# A minibinder against a DUF4286 family protein

A methionine on a target helix lies at the heart of this site, under a cluster of aromatic side chains from the starting minibinder. The target is a DUF4286 family protein from Flavobacteriaceae. All structures and binding outcomes here come from computation, and none is measured.

Target sequence: MQKFGYSFPIDPEKVEDWLNFVKEIKHNRSEEFSQMHARIGVYKESWYLQQRNNTYEVVVYTEAESENFMLNFKNDHSDFSNWFRAQVAKFQTIDLDTEIEMPQLVLDWNS

Starting binder: SPPMSRAELFYLAFRVGLLLGFDLSPEEAAEIEAVMERIEREGLDPRQARRAFRRLVERMRRRRR

Structure prediction before any mutation:
Amino acid sequence: MQKFGYSFPIDPEKVEDWLNFVKEIKHNRSEEFSQMHARIGVYKESWYLQQRNNTYEVVVYTEAESENFMLNFKNDHSDFSNWFRAQVAKFQTIDLDTEIEMPQLVLDWNS
Amino acid sequence: SPPMSRAELFYLAFRVGLLLGFDLSPEEAAEIEAVMERIEREGLDPRQARRAFRRLVERMRRRRR
Repeated sequence: MQKFGYSFPIDPEKVEDWLNFVKEIKHNRSEEFSQMHARIGVYKESWYLQQRNNTYEVVVYTEAESENFMLNFKNDHSDFSNWFRAQVAKFQTIDLDTEIEMPQLVLDWNS
Repeated sequence: SPPMSRAELFYLAFRVGLLLGFDLSPEEAAEIEAVMERIEREGLDPRQARRAFRRLVERMRRRRR
């Protein structure tokens, strides 16, 4: 089991739409969301919305079997996963020229 | 600069997929995988890896037009 932290910027004009997407998952599609995570090898995941100056970022914490969850997500072909990826793609404002490295895990406390 | 770790590489490839809308043909997915394999084989650092993927994205966008 491995722990991952990461983030991606979202379009400030689409934050309300992104929150509505989160509500859709939570209220109507939570079982499909859980099944997708099980298929891709993710055990736990939390999403945080961070505003910083004039930007918004989604900060994600993921517990997974390995880094393979990222490839497994890319290759998952369910109707839910296709919808989910299309939604996230609409909101992101990733720019490869300003891309930052994956956050480094520097403290891992467990009970 | 040290080579990318496997996790960093998968993270970068995942972000490239997001940027392309995850609407990838099997051929396009294979191109992403080929760049990942090249990055690992050649031990590219993060700046070089980002450049390799940027070139790939530019080629794909031109083809899709």

The methionine is the target's Met70, and the binder's first helix supplies most of the contacts around it. Each round makes replacements in the reference, meaning the best design so far, and is compared with it.

## Helix 1 and the target's strands

Round 1 changes tyrosine 11 to phenylalanine. The tyrosine rests on the target's Tyr6, Met70 and Met102 and hydrogen-bonds to the Ser7 backbone. Predicted binding is about the same, and the reference stays. Phenylalanine keeps the packing without the hydrogen bond, suggesting that the ring matters more than the hydroxyl.

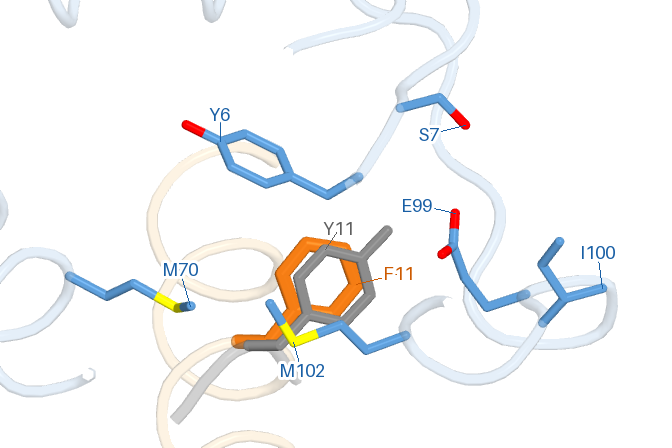
Tyrosine 11 to phenylalanine near target Tyr6, Ser7, Met70 and Met102, with the old side chain gray, the new one orange and target residues blue. Dashes in these pictures mark polar contacts in a single prediction; the text counts only contacts that most of the models share.

Round 2 pairs glutamate 8 to lysine with phenylalanine 22 to tyrosine. Glu8 has no steady contact, while Phe22 lies against the target's Phe73, Lys74 and Arg85. The pair is expected to hurt and is dropped. With no reliable model of the complex, the charge reversal and the added hydroxyl both remain suspects.

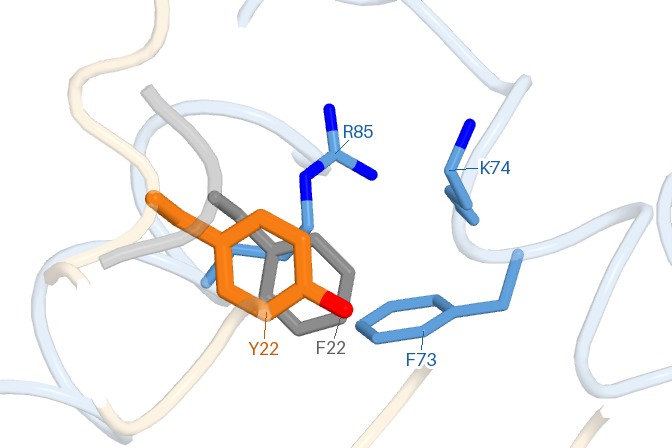
Phenylalanine 22 to tyrosine beside target Phe73, Lys74 and Arg85.

Round 3 combines methionine 4 to leucine, tyrosine 11 to phenylalanine, alanine 13 to valine and leucine 19 to proline. Met4 and Ala13 lack steady contacts, Tyr11 sits as before, and Leu19 touches the target's Ile94 and Leu96. Predicted binding is far weaker, with no dependable placement. Phe11 is tolerated alone, and proline, which breaks helical hydrogen bonding, is the likeliest cause.

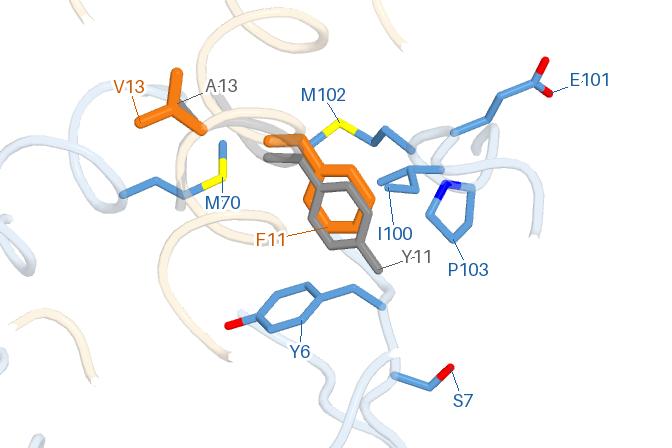
Tyrosine 11 to phenylalanine and alanine 13 to valine, with target Tyr6, Met70 and Met102.

Round 4 takes tyrosine 11 to leucine, replacing the ring between the target's Tyr6, Met70 and Met102. This is predicted to impair binding, and the binder's position becomes uncertain. Since phenylalanine serves here, the pocket probably needs a broad, flat side chain as well as hydrophobicity.

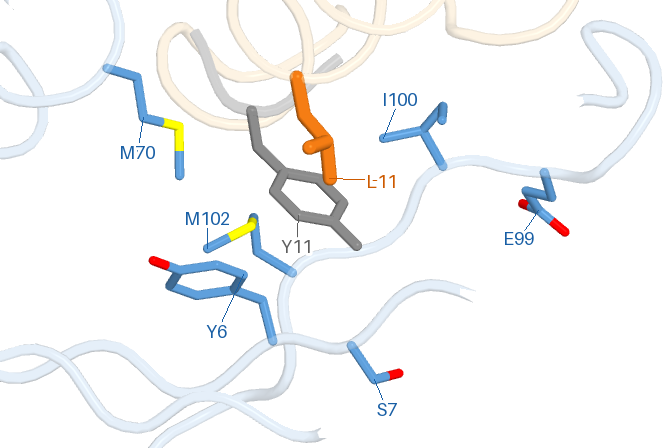
Tyrosine 11 to leucine among target Tyr6, Met70 and Met102.

Round 5 brings tyrosine 11 to glutamine, arginine 15 to phenylalanine, glutamate 33 to aspartate and methionine 36 to valine. Tyr11 occupies its pocket, and Arg15 contacts the target's Ser7 backbone, Ile94 and Glu99. Glu33 forms a salt bridge with target Lys74, and Met36 touches target Leu71. The variant is predicted to bind more weakly, so the starting design remains the reference. No clear arrangement emerges, though losing the ring at 11 may contribute.

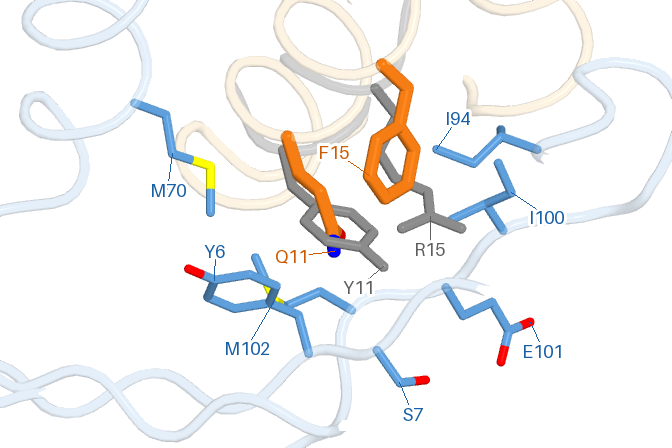
Tyrosine 11 to glutamine and arginine 15 to phenylalanine, with target Tyr6, Ser7, Met70 and Ile94.

## The surface from Phe73 to Ile94 of the target

Round 6 changes leucine 18 to phenylalanine and phenylalanine 22 to valine. Leu18 meets the target's Val88 and Ile94, and Phe22 covers Phe73, Lys74 and Arg85. Predicted binding is essentially unchanged, and neither replacement is kept. Phe18 reaches the target's Phe73, Phe84, Arg85 and Val88, while Val22 only grazes the surface near Arg85. The new ring may compensate for the lost one.

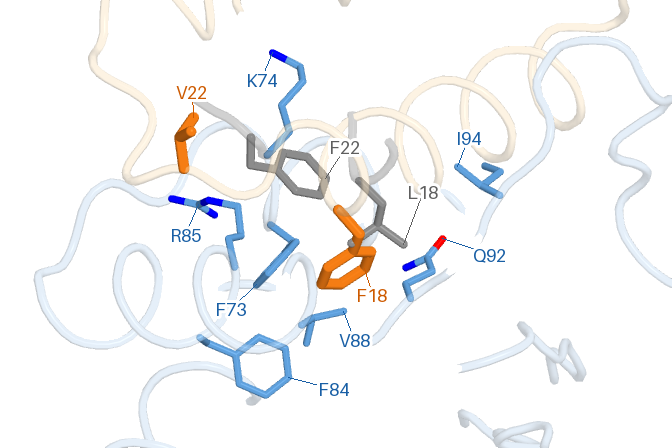
Leucine 18 to phenylalanine and phenylalanine 22 to valine, with target Phe73, Phe84, Arg85 and Val88.

Round 7 tries leucine 18 to glutamine, at the target's Val88 and Ile94, with arginine 54 to methionine, at a salt bridge to target Asp97. Weaker binding is predicted, without a trustworthy complex. An amide on a hydrophobic patch or the missing charge could each be responsible.

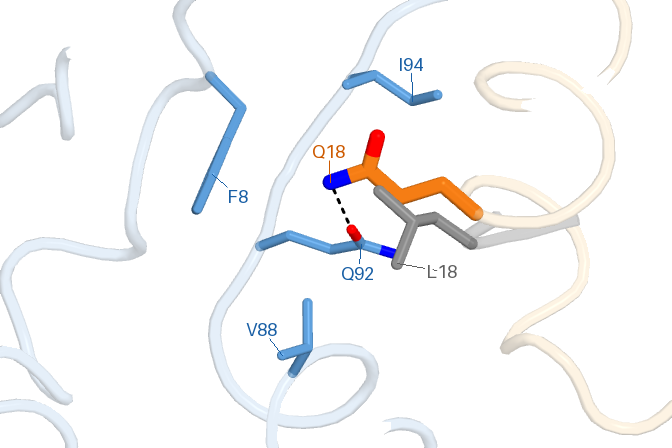
Leucine 18 to glutamine near target Phe8, Val88, Gln92 and Ile94.

Round 8 joins phenylalanine 14 to leucine with arginine 54 to lysine. Phe14 presses on the target's Met70 and Phe73, and Arg54 pairs with Asp97. The combination is predicted to improve binding and becomes the reference. Both new residues keep the old partners, so the contacts do not explain the gain or assign it to either.

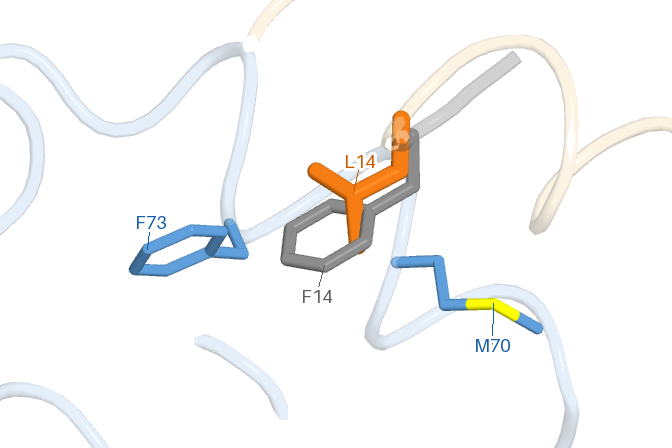
Phenylalanine 14 to leucine against target Met70 and Phe73.

Round 9 makes arginine 15 to proline, leucine 18 to valine, phenylalanine 22 to glutamine and valine 57 to threonine. In this reference, Arg15 contacts the target's Ser7, Ile94 and Ile100, and Leu18 its Val88, Gln92 and Ile94. Phe22 meets target Lys74 and Arg85, and Val57 brushes Leu96. The set is expected to hurt badly, and no convincing complex forms. Proline plausibly distorts helix 1, although the other replacements also give up hydrophobic surface.

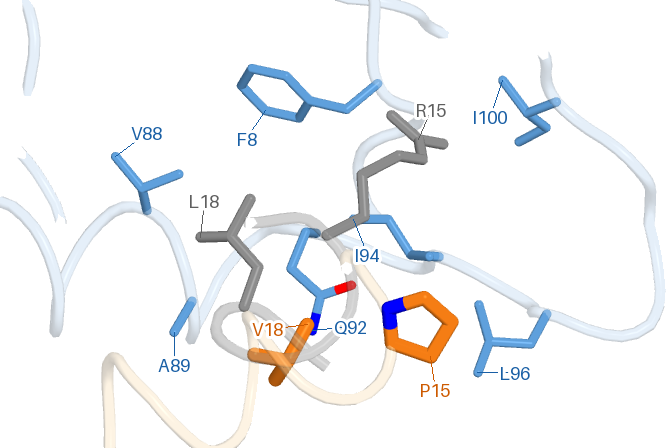
Arginine 15 to proline and leucine 18 to valine, laid onto the earlier design's pose beside target Val88, Ile94 and Ile100.

Round 10 introduces alanine 7 to leucine, leucine 14 to tyrosine, leucine 19 to tyrosine and phenylalanine 22 to tyrosine. On the target, Ala7 touches Glu67, Leu14 touches Met70 and Phe73, Leu19 touches Ile94 and Leu96, and Phe22 touches Lys74 and Arg85. Predicted binding is much weaker, and the set is discarded. Leu7 adds the target's Phe4 and Met102 and Tyr14 hydrogen-bonds to Tyr6, but Tyr19 loses Leu96 and Tyr22 trades Lys74 for Asn82. The combined bulk may keep the helix from seating well.

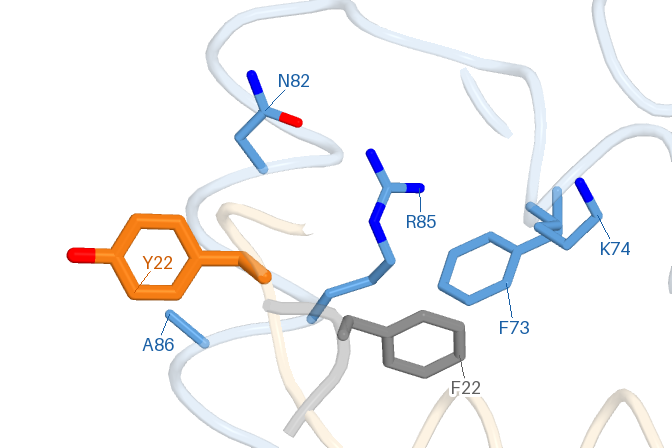
Phenylalanine 22 to tyrosine near target Lys74, Asn82 and Arg85.

## The target helix from Glu67 to Lys74

Round 11 changes phenylalanine 10 to aspartate. The ring spans the target's Glu67, Asn68, Met70 and Leu71. The replacement is predicted to impair binding. Asp10 retains only Met70, and the binder's Arg6 loses its salt bridge to Glu67. A short acid probably covers too little and repels that glutamate.

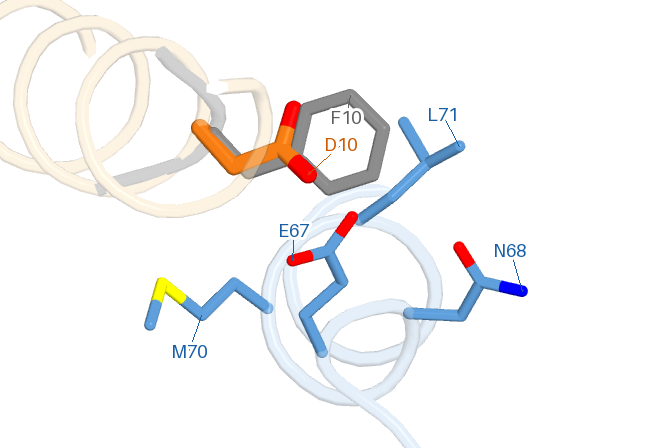
Phenylalanine 10 to aspartate beside target Glu67, Asn68, Met70 and Leu71.

Round 12 takes the same phenylalanine 10 to isoleucine. This design is also predicted to bind more weakly, leaving the reference as it is. Ile10 keeps the target's Glu67, Met70 and Leu71 but misses Asn68, and the binder's Arg6 parts from Glu67. A flat ring seems to suit this surface better than a branched chain.

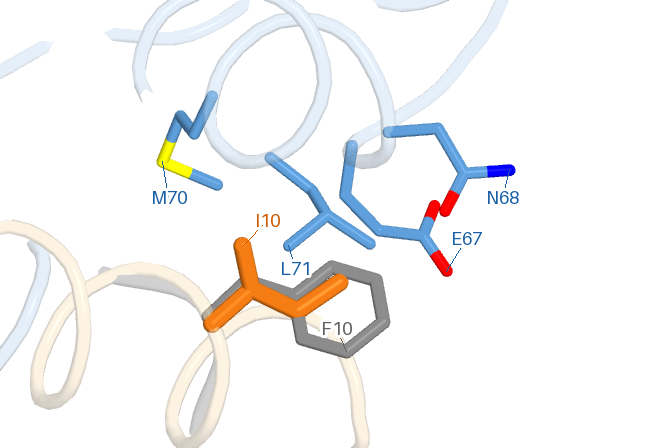
Phenylalanine 10 to isoleucine beside target Glu67, Asn68, Met70 and Leu71.

Round 13 changes leucine 24 to glutamate, at a binder loop position with no steady target contact. Predicted binding is stronger, and this becomes the reference. Glu24 forms a salt bridge with the target's Lys74, which the binder's Phe22 no longer touches. The likely benefit is a complementary charge where leucine offered the target little.

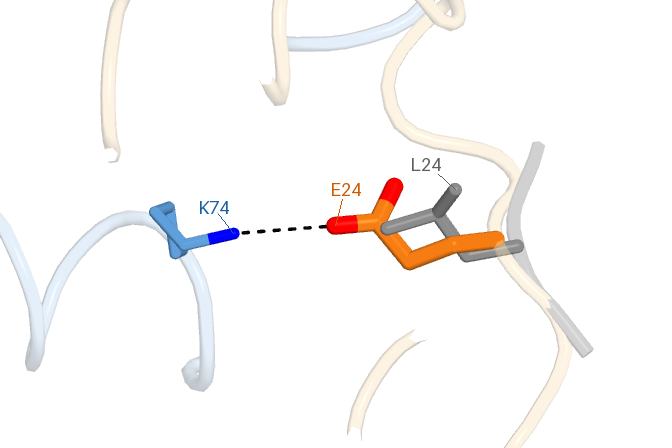
Leucine 24 to glutamate next to target Lys74.

Round 14 combines arginine 6 to lysine, phenylalanine 10 to histidine, alanine 13 to valine and arginine 15 to isoleucine. Arg6 pairs with the target's Glu67, Phe10 spans Glu67 to Leu71, Ala13 skims Leu71 and Lys74, and Arg15 contacts Ser7, Ile94 and Ile100. Together they are expected to help, and all are carried forward.

His10 preserves the ring's contacts and adds a hydrogen bond to the target's Glu67 backbone, while Val13 settles onto Leu71 and Lys74. Lys6 still touches Glu67 without the salt bridge, and Ile15 keeps Ile94 and Ile100 without the Ser7 bond. Closer packing and the new hydrogen bond may outweigh those losses, but no replacement is isolated.

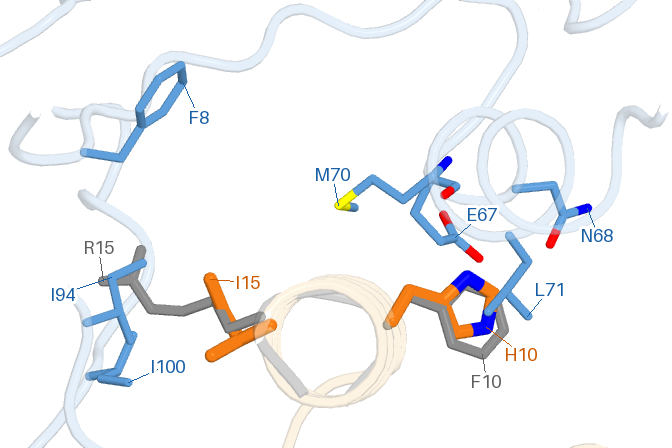
Phenylalanine 10 to histidine and arginine 15 to isoleucine, with target Glu67, Met70, Leu71, Ile94 and Ile100.

## Helix 1 and its adjoining loop

Round 15 makes tyrosine 11 to arginine and glutamate 24 to leucine. Tyr11 now contacts the target's Tyr6, Ser7, Met70 and Ile100 through Met102, and Glu24 pairs with Lys74. The pair is predicted to impair binding severely and is dropped. The binder has no well-defined placement, probably because a charge enters a largely hydrophobic pocket just as the salt bridge disappears.

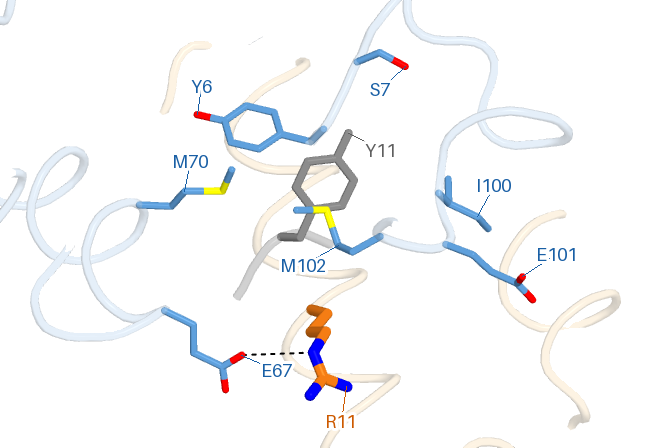
Tyrosine 11 to arginine among target Tyr6, Met70, Ile100 and Met102.

Round 16 shortens leucine 19 to alanine, where the leucine lies on the target's Ile94 and Leu96. The variant is predicted to bind more tightly and becomes the reference. Ala19 touches only Leu96, but the binder's Leu18 gains target Phe8 and Ile94, and Phe22 moves from Lys74 to Phe73. Tyr11 loses its bond to target Ser7. Less bulk may let this end of the helix settle more favorably.

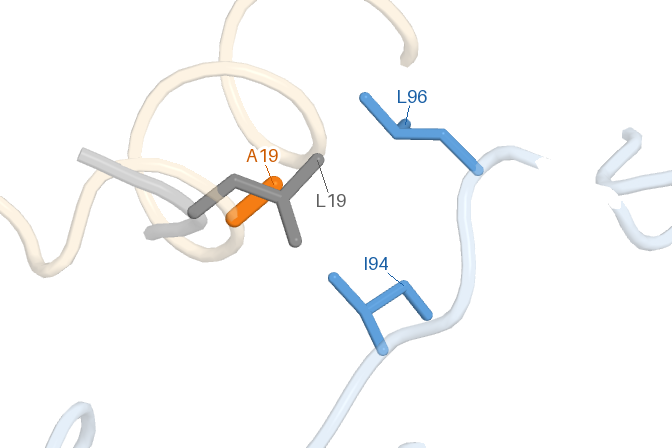
Leucine 19 to alanine beside target Ile94 and Leu96.

Round 17 brings lysine 6 to arginine, tyrosine 11 to glutamate, leucine 14 to tryptophan and glutamate 24 to serine. On the target, Lys6 touches Glu67, Tyr11 fills the Tyr6 pocket, Leu14 meets Met70 and Phe73, and Glu24 pairs with Lys74. Far weaker binding is predicted, and the set is discarded. Without a credible complex, a buried acid, crowding at 14 and the lost salt bridge are all possible causes.

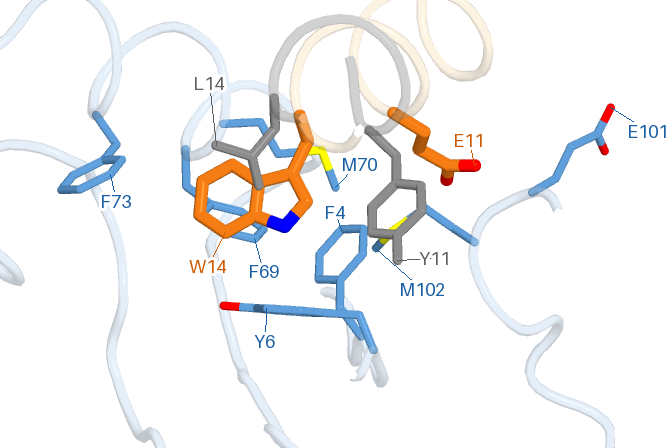
Tyrosine 11 to glutamate and leucine 14 to tryptophan, with target Tyr6, Met70, Phe73 and Met102.

Round 18 changes tyrosine 11 to tryptophan and phenylalanine 22 to leucine. Tyr11 touches the target's Tyr6, Met70, Glu101 and Met102, and Phe22 its Phe73 and Arg85. These replacements are expected to hurt and are not kept. Trp11 trades target Glu101 for Phe8, and Leu22 trades Phe73 for Val88. The binder's Ile15 loses Ile100 and its Leu18 loses Val88 and Ala89, so the larger ring may displace the helix, though Leu22 could share the blame.

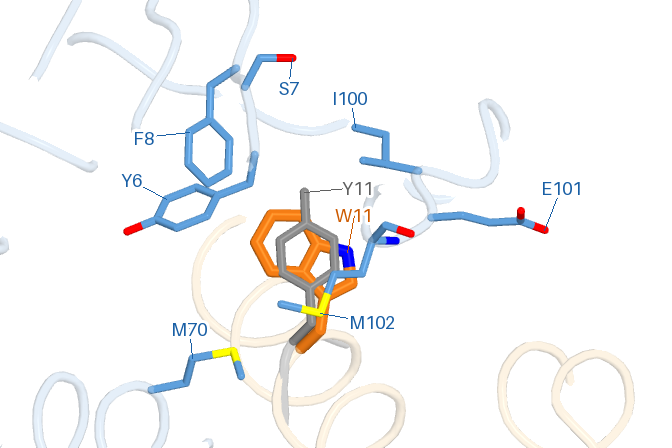
Tyrosine 11 to tryptophan among target Tyr6, Phe8, Met70 and Met102.

## What the target wants

The best design is the round 16 reference, which carries the replacements from rounds 8, 13, 14 and 16. It is predicted to bind far more tightly than the start, with a confidently modelled interface.

Final binder: SPPMSKAELHYLVLIVGLALGFDESPEEAAEIEAVMERIEREGLDPRQARRAFKRLVERMRRRRR

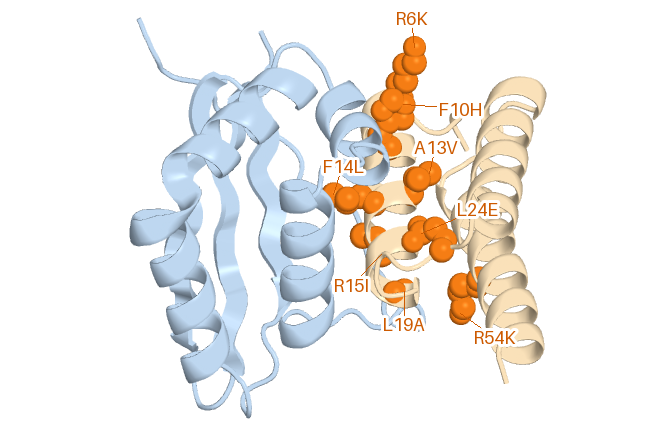
The final complex, with the target pale blue, the binder pale orange and side chains that differ from the start as orange spheres.

The predictions favor an intact first helix with rings at binder positions 10 and 11. Histidine or phenylalanine at 10 covers the target's Glu67 to Leu71, and tyrosine or phenylalanine at 11 fits between Tyr6, Met70 and Met102. Moderate hydrophobic side chains at 13, 14, 15 and 18 continue the interface across the target's Leu71, Phe73, Ile94 and Val88, although Val13, Leu14 and Ile15 are supported only in combinations. Alanine is favored over leucine at 19, and Phe22 supplies a ring near target Phe73 and Arg85.

At the rim, the predictions favor an acid at binder position 24 for the target's Lys74, and the best design keeps a positive charge at 54 for Asp97. They disfavor aspartate or isoleucine at 10 and leucine at 11. On the less direct evidence of combined replacements, they also disfavor proline within helix 1, charge at 11, glutamine at 18, and tyrosine or tryptophan at 14.